# Antibody Fv mutants against UPF0122 protein DBX62_10290

The target is UPF0122 protein DBX62_10290 from Clostridia.

Target sequence: MDKRLRLGLLLDWYGALLTDRQRATLEQSLNEDCSLAEIAEREGVSRQAVRDAILRGEDQLEQYEAKLGFLARDMALIASINEMRKNSADEDMQKGLDALIERIEGNNGI

Starting Fv, numbered sequentially along each chain: VH: EVQLVQSGAEVKKPGASVKVSCKASGYDFDDDGDHWVRQAPGQGLEWMGRIDENGGEYNYAQKFQGRVTMTRDTSISTAYMELSRLRSDDTAVYYCARDGETYWGQGTLVTVSS VL: QSVLTQPPSVSEAPRQRVTISCSGSSSVQRVSKIHWYQQLPGKAPKLLIYYKRPDRAGVSDRFSGSKSGTSASLAISGLQSEDEADYYCAAFRLYLFATVFGGGTKLTVL

Here is the predicted structure of the unmutated complex.
């Protein structure tokens, strides 16, 4: 999985467990595609302070995933659902499986 | 400054192959994968596939399975897309994009005609 | 299904406001990050709205995006002749690692 995509998914899952400042910094980096320089200017801090804050926040997100495993669980569930979908010719079953995927994708946050 | 510079326009005959290059600069090429998107004349954008930053994982749109190969050479920060068994309806502008489609190459016109 | 539906064209007078809609046919639009692109004739697409960032550098503040449920909108205020272009919405399908583009909307400034 692409590193930035993974971290964006982890932020969607665990962002509420971060401090408001950590979450704001990571949102700018991951969801707003701001450069270190842009974030530093907005927050009135050095680029190094922004880099350090991002690295700490990313590490925190990975620690939450290591303990809770919600992303890994969702990916495993979706993989299993896709396998069942591929092996079924029943359109009603496929609609039900698609609805399950939609529900999993719509439920991404604490 | 992020830049993606693609190889020049190509004219091909049906049945041939084309390989488009995309040289990246202004970011760490090893941190982000590539997407490839094409646009037939007068038509919309069509996603072709992606390849991850280390080249180990890739996903192609079903339409291109078996005809497209996406590769990366990290030593020269260059991504490649090869499309084989060309048909006239493959005539399009082919774009590379950084993962997340935030920055795009200038496009490469591939014309397939007899 | 991952289809994004846009009106094929919109038109409005100079200095007025226009809105371009983007409607999803699947739940992926409810949870996926929505991007908006401008494509001037003969040019590569240009990112206007990256998910939540309406003030991206090099993009006029006349462009704004919004999202509600499975629908998203791009608004352009103070229309100018140089805004004549094709506009695309896009969504990344998070768990399939695939991008879906809308069909595009041609904007004409009368």
């Amino acid at each position: 999985m692409d590193k930035r995509l993974r971290l964006g998914l982890l932020l969607d899952w665990y962002g509420a467990l971060l401090t408001d400042r950590q979450r704001a910094t990571l949102e700018q980096s991951l969801n707003e595609d701001c450069s270190l320089a842009e974030i530093a200017e907005r927050e009135g801090v050095s680029r190094q302070a922004v880099r350090d804050a991002i690295l700490r926040g990313e590490d925190q997100l990975e620690q939450y995933e290591a303990k809770l495993g919600f992303l890994a669980r969702d990916m495993a569930l979706i993989a299993s659902i896709n396998e069942m979908r591929k092996n079924s010719a029943d359109e009603d079953m496929q609609k039900g499986l698609d609805a399950l995927i939609e529900r999993i994708e719509g439920n991404n946050g604490i | 400054e992020v830049q993606l510079v693609q190889s020049g326009a190509e004219v091909k005959k049906p049945g041939a192959s084309v390989k488009v290059s995309c040289k990246a600069s202004g970011y760490d090429f090893d941190d982000d994968g590539d997407h490839w998107v094409r646009q037939a004349p007068g038509q919309g954008l069509e996603w072709m596939g992606r390849i991850d930053e280390n080249g180990g994982e890739y996903n192609y749109a079903q339409k291109f399975q078996g005809r497209v190969t996406m590769t990366r050479d990290t030593s020269i920060s260059t991504a490649y897309m090869e499309l084989s068994r060309l048909r006239s309806d493959d005539t399009a502008v082919y774009y590379c994009a950084r993962d997340g489609e935030t920055y795009w190459g200038q496009g490469t016109l591939v014309t397939v005609s007899s | 299904q991952s289809v994004l539906t846009q009106p094929p064209s919109v038109s409005e007078a100079p200095r007025q406001r226009v809105t371009i809609s983007c409607s999803g046919s699947s739940s992926v639009q409810r949870v996926s990050k929505i991007h908006w692109y401008q494509q001037l004739p003969g040019k590569a697409p240009k990112l206007l709205i990256y998910y939540k960032r309406p003030d991206r550098a090099g993009v006029s503040d006349r462009f704004s995006g919004s999202k509600s449920g499975t629908s998203a909108s791009l608004a352009i205020s103070g229309l100018q002749s140089e805004d004549e272009a094709d506009y695309y919405c896009a969504a990344f399908r998070l768990y399939l690692f695939a991008t879906v583009f809308g069909g595009g909307t041609k904007l004409t400034v009368l």

Every structure here is predicted, and every effect on binding is judged from a model's rating of the interface, not from measurement.

## Mutant 1: heavy-chain p.Asp31Asn + light-chain p.Lys52Ser + p.Asp55Tyr + p.Arg93Gln

Four charged residues in CDR-H1, CDR-L2 and CDR-L3 become uncharged. Their original contacts are unknown, because the starting Fv cannot be placed reliably on the target. The set is predicted to be deleterious, so the start remains the incumbent. Placement is still uncertain, leaving no contacts to explain the loss.

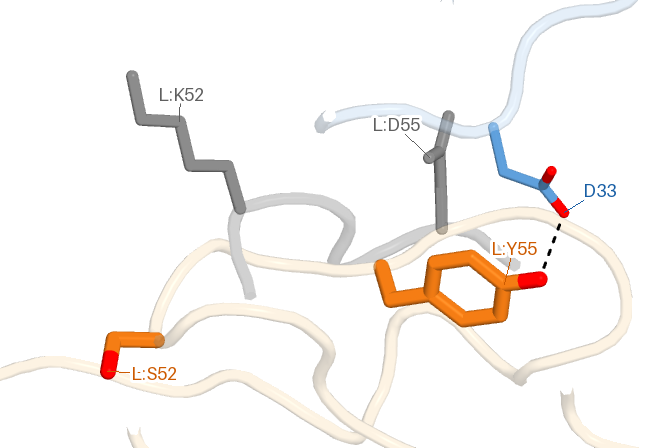
Light-chain p.Asp55Tyr + p.Lys52Ser near target Asp33, with old side chains gray, new ones orange and target residues blue. Dashes in these pictures mark polar contacts in a single prediction; the text counts only contacts that most of the models share.

## Mutant 2: heavy-chain p.Asp32Leu + light-chain p.Val31Gly + p.Arg53Gly + p.Phe92Arg

CDR-H1 trades an acid for leucine, CDR-L1 and CDR-L2 each lose a side chain, and CDR-L3 swaps a ring for a positive charge. The combination is predicted to be neutral and is dropped. No dependable binding mode emerges.

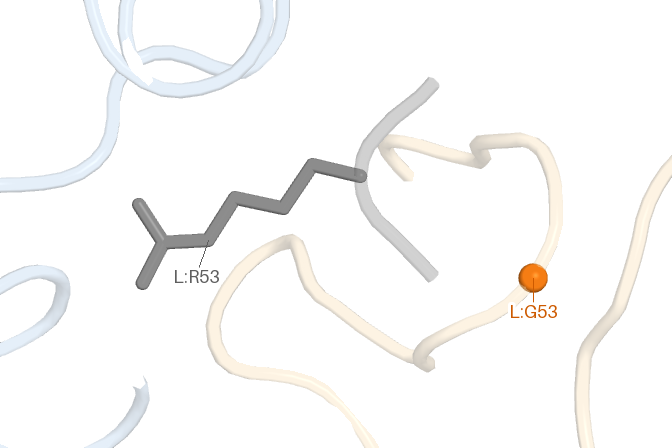
Light-chain p.Arg53Gly, with no target residue near enough to draw.

## Mutant 3: light-chain p.Lys33Tyr

A CDR-L1 lysine with no assignable partner becomes aromatic. Predicted affinity is essentially unchanged, and the incumbent stays. The model still cannot settle where the Fv sits.

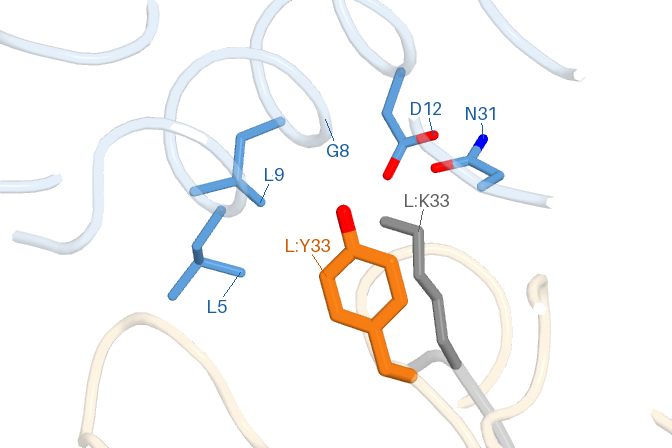
Light-chain p.Lys33Tyr with target Leu5, Gly8, Leu9, Asp12 and Asn31.

## Mutant 4: light-chain p.Val31Lys

A long, positive side chain replaces a small hydrophobic one in CDR-L1. This is predicted to be harmless but brings no gain and is not kept. Docking remains unresolved.

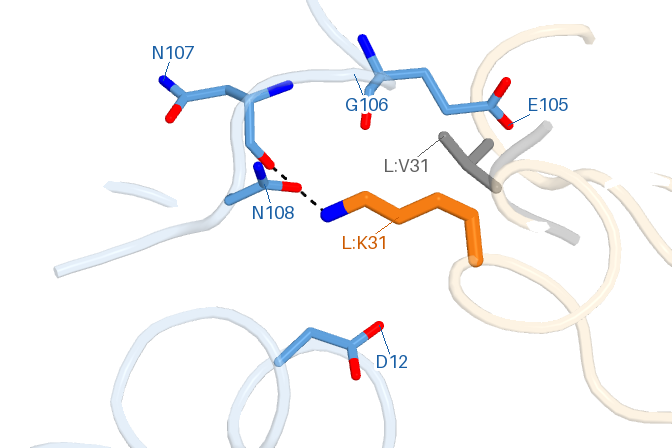
Light-chain p.Val31Lys with target Asp12, Glu105, Gly106 and Asn108.

## Mutant 5: light-chain p.Leu94Pro

Proline replaces a CDR-L3 leucine whose contacts are unknown. Predicted affinity increases sharply, and this mutant becomes the incumbent.

The Fv now docks convincingly, with light-chain Pro94 against target Leu5 and Leu9. Both leucine and proline offer nonpolar surface, but proline also restricts the backbone. It may therefore hold CDR-L3 in a shape that fits this helical patch.

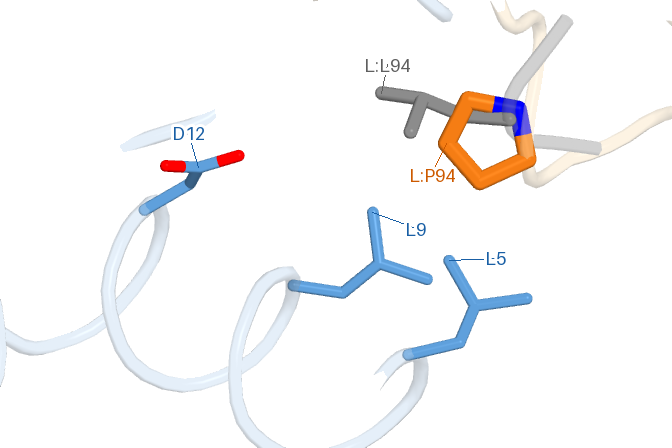
Light-chain p.Leu94Pro with target Leu5, Leu9 and Asp12.

## Mutant 6: light-chain p.Arg93Tyr

In the incumbent, this CDR-L3 arginine forms a salt bridge with target Glu105. Tyrosine is predicted to be strongly deleterious and is rejected. The defined binding mode disappears, which suggests that the charge pair helps anchor the loop and that a neutral ring cannot substitute.

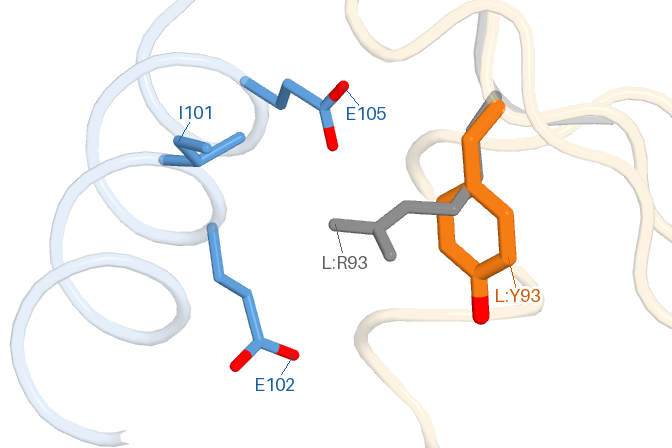
Light-chain p.Arg93Tyr with target Ile101, Glu102 and Glu105.

## Mutant 7: light-chain p.Tyr50His

This framework tyrosine rests against target Asn31 and Asp33. Histidine is predicted to be neutral, so tyrosine stays. The smaller ring only grazes target Asp33, light-chain Val31 leaves target Gly106, and heavy-chain Asp99 moves away from the like-charged target Asp2. The lost packing may matter little, or reduced repulsion may offset it.

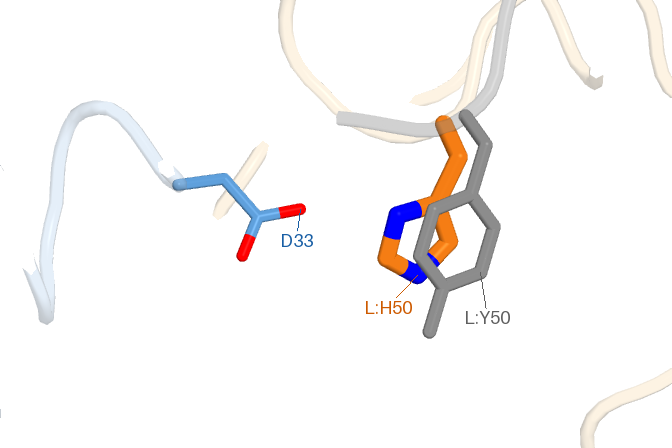
Light-chain p.Tyr50His beside target Asp33.

## Mutant 8: light-chain p.Lys33Arg

The CDR-L1 lysine hydrogen-bonds to target Asn31. With arginine, predicted affinity holds level, and the incumbent stands. Arginine keeps that bond and adds a salt bridge to target Asp12. The new pair may only repay the cost of stripping water from its charges.

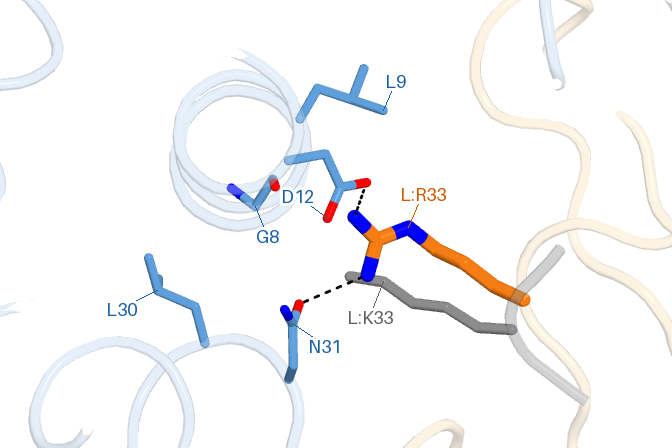
Light-chain p.Lys33Arg with target Leu9, Asp12, Leu30 and Asn31.

## Mutant 9: heavy-chain p.Arg50Ile + p.Asp99Glu + light-chain p.Arg93Pro + p.Tyr95Phe

Heavy-chain Arg50 (CDR-H2) has no stable contact, and Asp99 (CDR-H3) lies near target Asp2. In CDR-L3, light-chain Arg93 pairs with target Glu105. Light-chain Tyr95 nestles among target Leu9, Leu71, Asp74, Met75, Ile78 and Glu105 and hydrogen-bonds to Trp13.

The mutant is far inferior by the score and is discarded. It no longer docks reliably. Losing the arginine could suffice, as in mutant 6, so the cost of removing the tyrosine hydroxyl cannot be separated out.

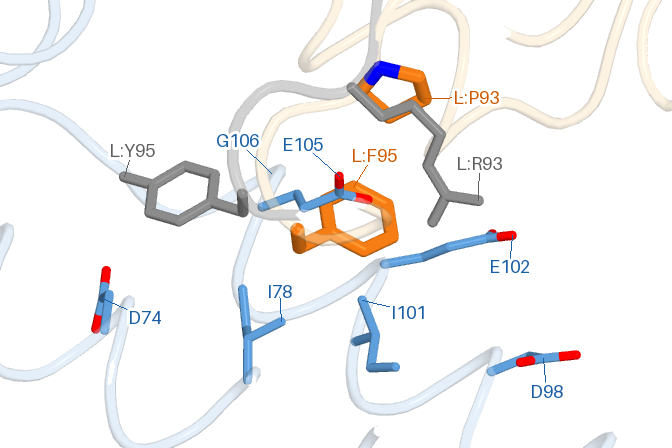
Light-chain p.Tyr95Phe + p.Arg93Pro, laid onto the incumbent's pose, with target Asp74, Ile78, Ile101 and Glu105.

## Mutant 10: heavy-chain p.Asp99Ser

Serine removes a CDR-H3 negative charge close to target Asp2. The mutation is predicted to be neutral and is not adopted. Serine scarcely reaches that aspartate, while heavy-chain Glu53 approaches it and light-chain Arg53 nears target Arg42. These new like-charge pairings may cancel any relief.

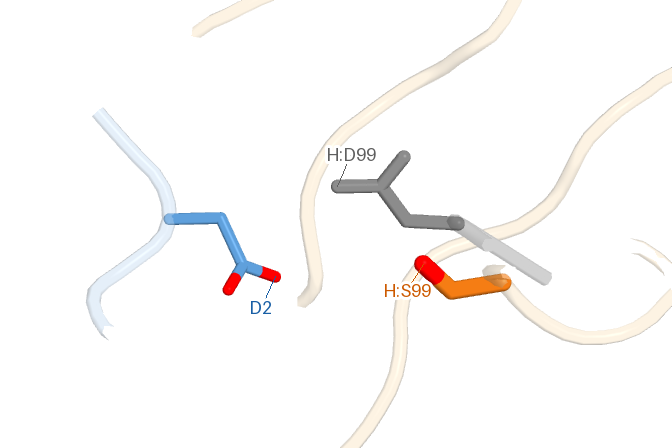
Heavy-chain p.Asp99Ser beside target Asp2.

## Mutant 11: light-chain p.Lys33Tyr

The mutation from mutant 3 recurs, now with light-chain Pro94 present and the CDR-L1 lysine hydrogen-bonded to target Asn31. It is predicted to be highly beneficial and gives the new incumbent.

The ring lies against target Leu5, and the Fv shifts. Light-chain Leu96 meets target Asn82, and heavy-chain Tyr58 gains a backbone hydrogen bond to target Lys86. Heavy-chain Asp32 and Asp99 ease away from target Asp2, while light-chain Val31 leaves target Gly106. An aromatic ring probably suits this partly nonpolar surface better than lysine or arginine, though apparently only once the proline has established a binding mode.

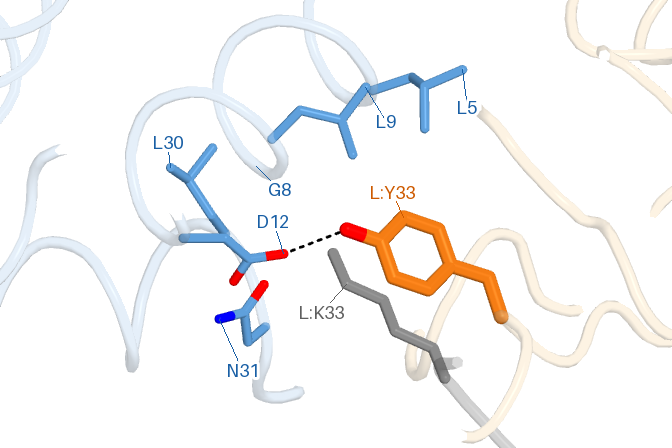
Light-chain p.Lys33Tyr with target Leu5, Leu9, Asp12, Leu30 and Asn31.

## Mutant 12: heavy-chain p.Asp32Tyr + p.Gly33Asp + p.Glu57Thr + p.Tyr58Thr

In CDR-H1, Asp32 brushes target Met1 and Asp2, and Gly33 has no regular partner. In CDR-H2, Glu57 grazes target Ala79, and Tyr58 both leans on and hydrogen-bonds to target Lys86. Predicted affinity decreases, and the incumbent stays.

The Fv moves, bringing light-chain Ser27 against target Glu102, but none of the new residues holds a contact. Losing the interaction with target Lys86 without enough in return is one possible cause.

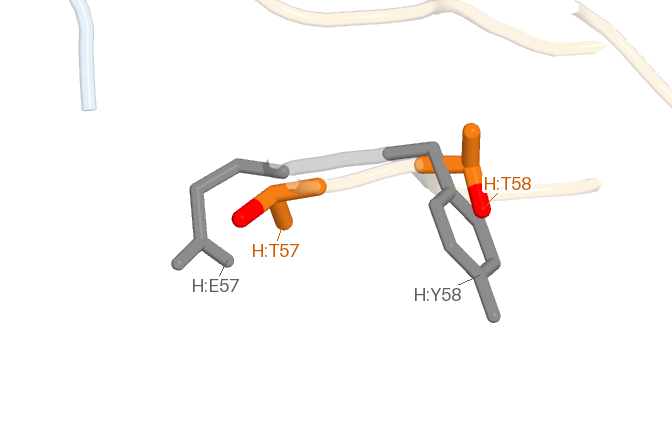
Heavy-chain p.Tyr58Thr + p.Glu57Thr, with no target residue within drawing range.

## Mutant 13: light-chain p.Asp55Ser

This CDR-L2 aspartate makes no lasting contact. Serine is level with it by the score and is not kept. It just reaches target Asp33, which gains a salt bridge from light-chain Arg56, and light-chain Arg53 settles against target Glu32. Contacts with this target loop seem to add little.

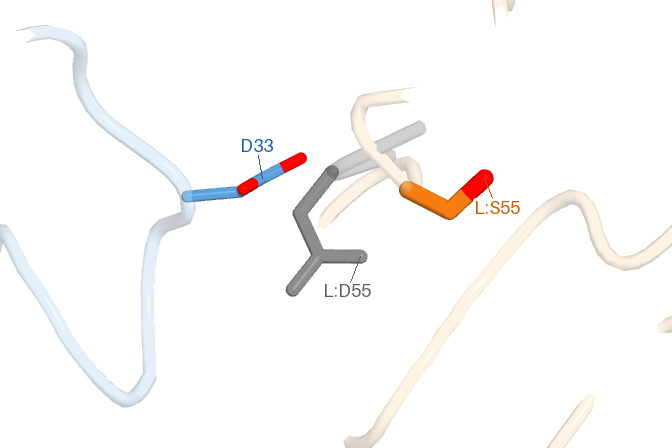
Light-chain p.Asp55Ser near target Asp33.

## Mutant 14: heavy-chain p.Asp32Tyr + p.Gly33Asp + p.Gly100Ser + light-chain p.Gln29Ile

The CDR-H1 pair from mutant 12 returns with changes in CDR-H3 and CDR-L1. Heavy-chain Asp32 lightly touches target Met1 and Asp2, and heavy-chain Gly100 skims the latter. The other two residues have no consistent contact. The set is predicted to be helpful, and all four mutations enter the incumbent.

Heavy-chain Tyr32 now presses against target Asp2, although heavy-chain Asp33 and Asp99 bring like charges nearby. Heavy-chain Ser100 makes only glancing contact, and light-chain Ile29 holds none. As the Fv shifts, light-chain Ser27 hydrogen-bonds to target Glu102, the bond to target Lys86 is lost, and light-chain Tyr33 leaves target Leu5. The gain may come from the overall reseating, and no single mutation can be credited.

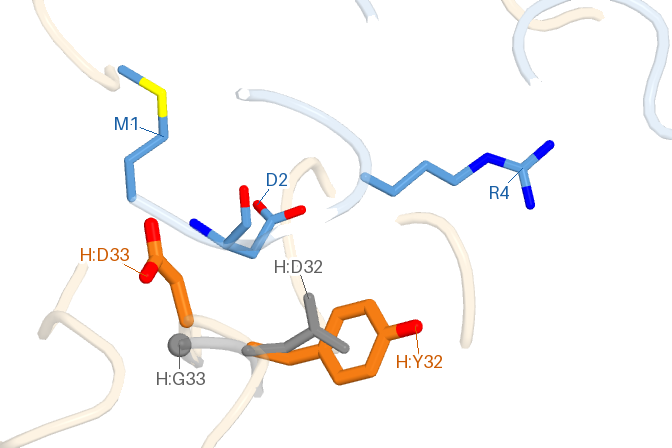
Heavy-chain p.Asp32Tyr + p.Gly33Asp with target Met1, Asp2 and Arg4.

## Mutant 15: heavy-chain p.Tyr32Arg

Arginine replaces the CDR-H1 ring lying against target Asp2. The exchange is predicted to be neutral, and tyrosine is retained. Despite its opposite charge, arginine hardly meets that aspartate, which instead gains hydrogen bonds from heavy-chain Asp33 and Ser100. These may compensate for the lost packing.

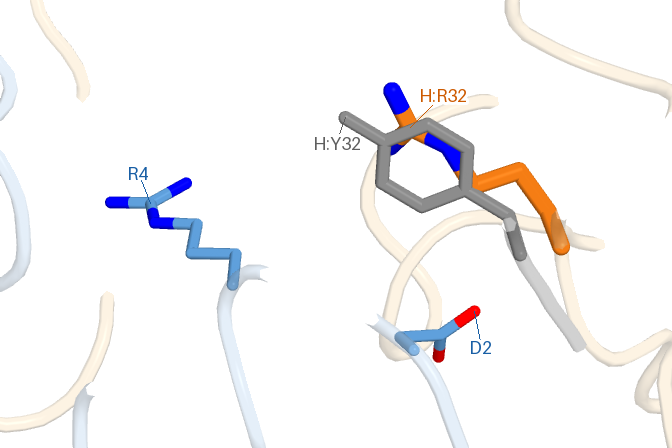
Heavy-chain p.Tyr32Arg with target Asp2 and Arg4.

## Mutant 16: light-chain p.Val31Gly

This CDR-L1 valine sits against target Glu105. Removing its side chain is predicted to be harmful, so valine stays. Glycine keeps only a marginal contact and may also loosen the loop. The apparent tolerance here in mutants 2 and 4 probably reflects their having no settled interface to damage.

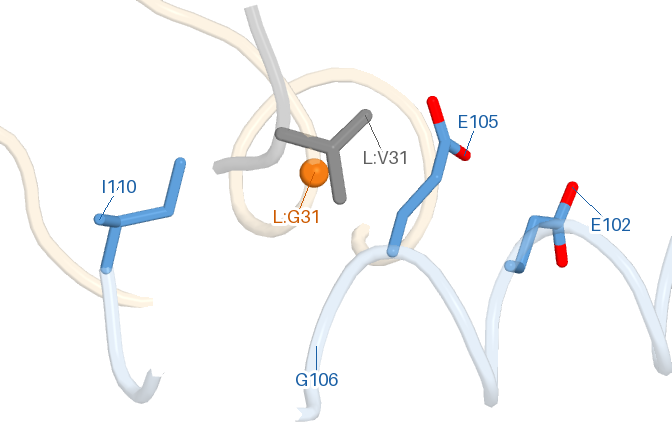
Light-chain p.Val31Gly with target Glu102, Glu105, Gly106 and Ile110.

## Mutant 17: heavy-chain p.Asp33Glu + p.Arg50Tyr + p.Asp52Leu + light-chain p.Tyr33Phe

Heavy-chain Asp33 (CDR-H1) lies near target Asp2. In CDR-H2, Arg50 grazes target Met1, and Asp52 has no stable partner. Light-chain Tyr33 (CDR-L1) hydrogen-bonds to target Asp12 and rests on Ile110. Predicted affinity decreases steeply, and the mutant is rejected.

The Fv repositions, with light-chain Phe33 against target Leu5 and Leu9, and light-chain Tyr50 engaging target Asp2 and Leu5. Heavy-chain Glu33 bonds to the backbone of target Met1, while the new CDR-H2 residues hold no contact. Light-chain Tyr95 loses its hydrogen bond to target Asn108. Phenylalanine lacks the hydroxyl to bond with target Asp12, a plausible contributor, but the heavy-chain mutations may also be responsible.

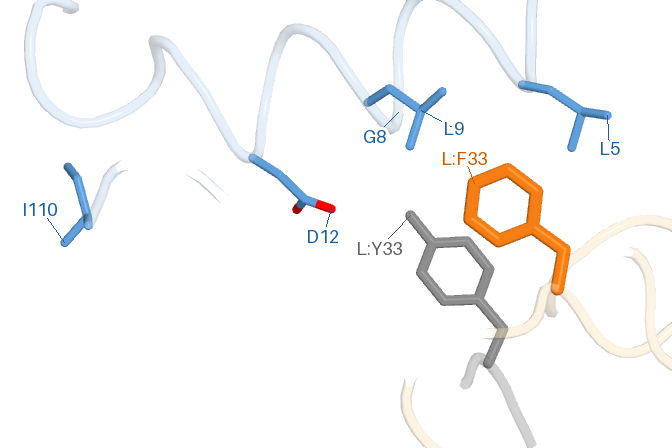
Light-chain p.Tyr33Phe with target Leu5, Leu9, Asp12 and Ile110.

## The resulting design

Mutant 14 is the overall best, far superior to the start by the score and with a confidently modelled interface. It carries heavy-chain p.Asp32Tyr + p.Gly33Asp + p.Gly100Ser and light-chain p.Gln29Ile + p.Lys33Tyr + p.Leu94Pro.

Final Fv: VH: EVQLVQSGAEVKKPGASVKVSCKASGYDFDDYDDHWVRQAPGQGLEWMGRIDENGGEYNYAQKFQGRVTMTRDTSISTAYMELSRLRSDDTAVYYCARDSETYWGQGTLVTVSS VL: QSVLTQPPSVSEAPRQRVTISCSGSSSVIRVSYIHWYQQLPGKAPKLLIYYKRPDRAGVSDRFSGSKSGTSASLAISGLQSEDEADYYCAAFRPYLFATVFGGGTKLTVL

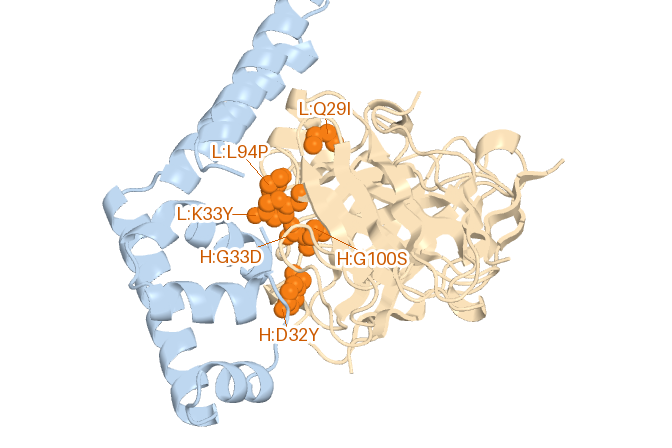
The whole final complex, with the target pale blue, the binder pale orange and side chains that differ from the start as orange spheres.

## What this target wants

The predictions favor an interface centered on light-chain CDR-L3. Single mutations support proline at position 94, against target Leu9, and arginine at 93, paired with target Glu105. Modelled contacts also suggest keeping large aromatic or hydrophobic neighbors. Light-chain Tyr95 sits among the target helices and hydrogen-bonds to target Trp13 and Asn108. Light-chain Phe92, Leu96 and Phe97 cover target Leu5, Ile78 and Met75, respectively.

In light-chain CDR-L1, the predictions prefer tyrosine over lysine or arginine at 33 once Pro94 is present, and valine over glycine at 31. Further salt bridges link light-chain Lys52 to target Asp12 and heavy-chain Asp31 to target Lys3, though neither is tested alone. Heavy-chain position 32 accepts either tyrosine or arginine.

The predictions argue against replacing light-chain Arg93 or stripping the side chain from Val31. Removing the hydroxyl from light-chain Tyr33 or Tyr95 is suspect, on evidence from combined mutations only. Adding a salt bridge or removing one like-charge pairing does not by itself increase predicted affinity here. The large predicted gains more likely come from loop shape and aromatic fit.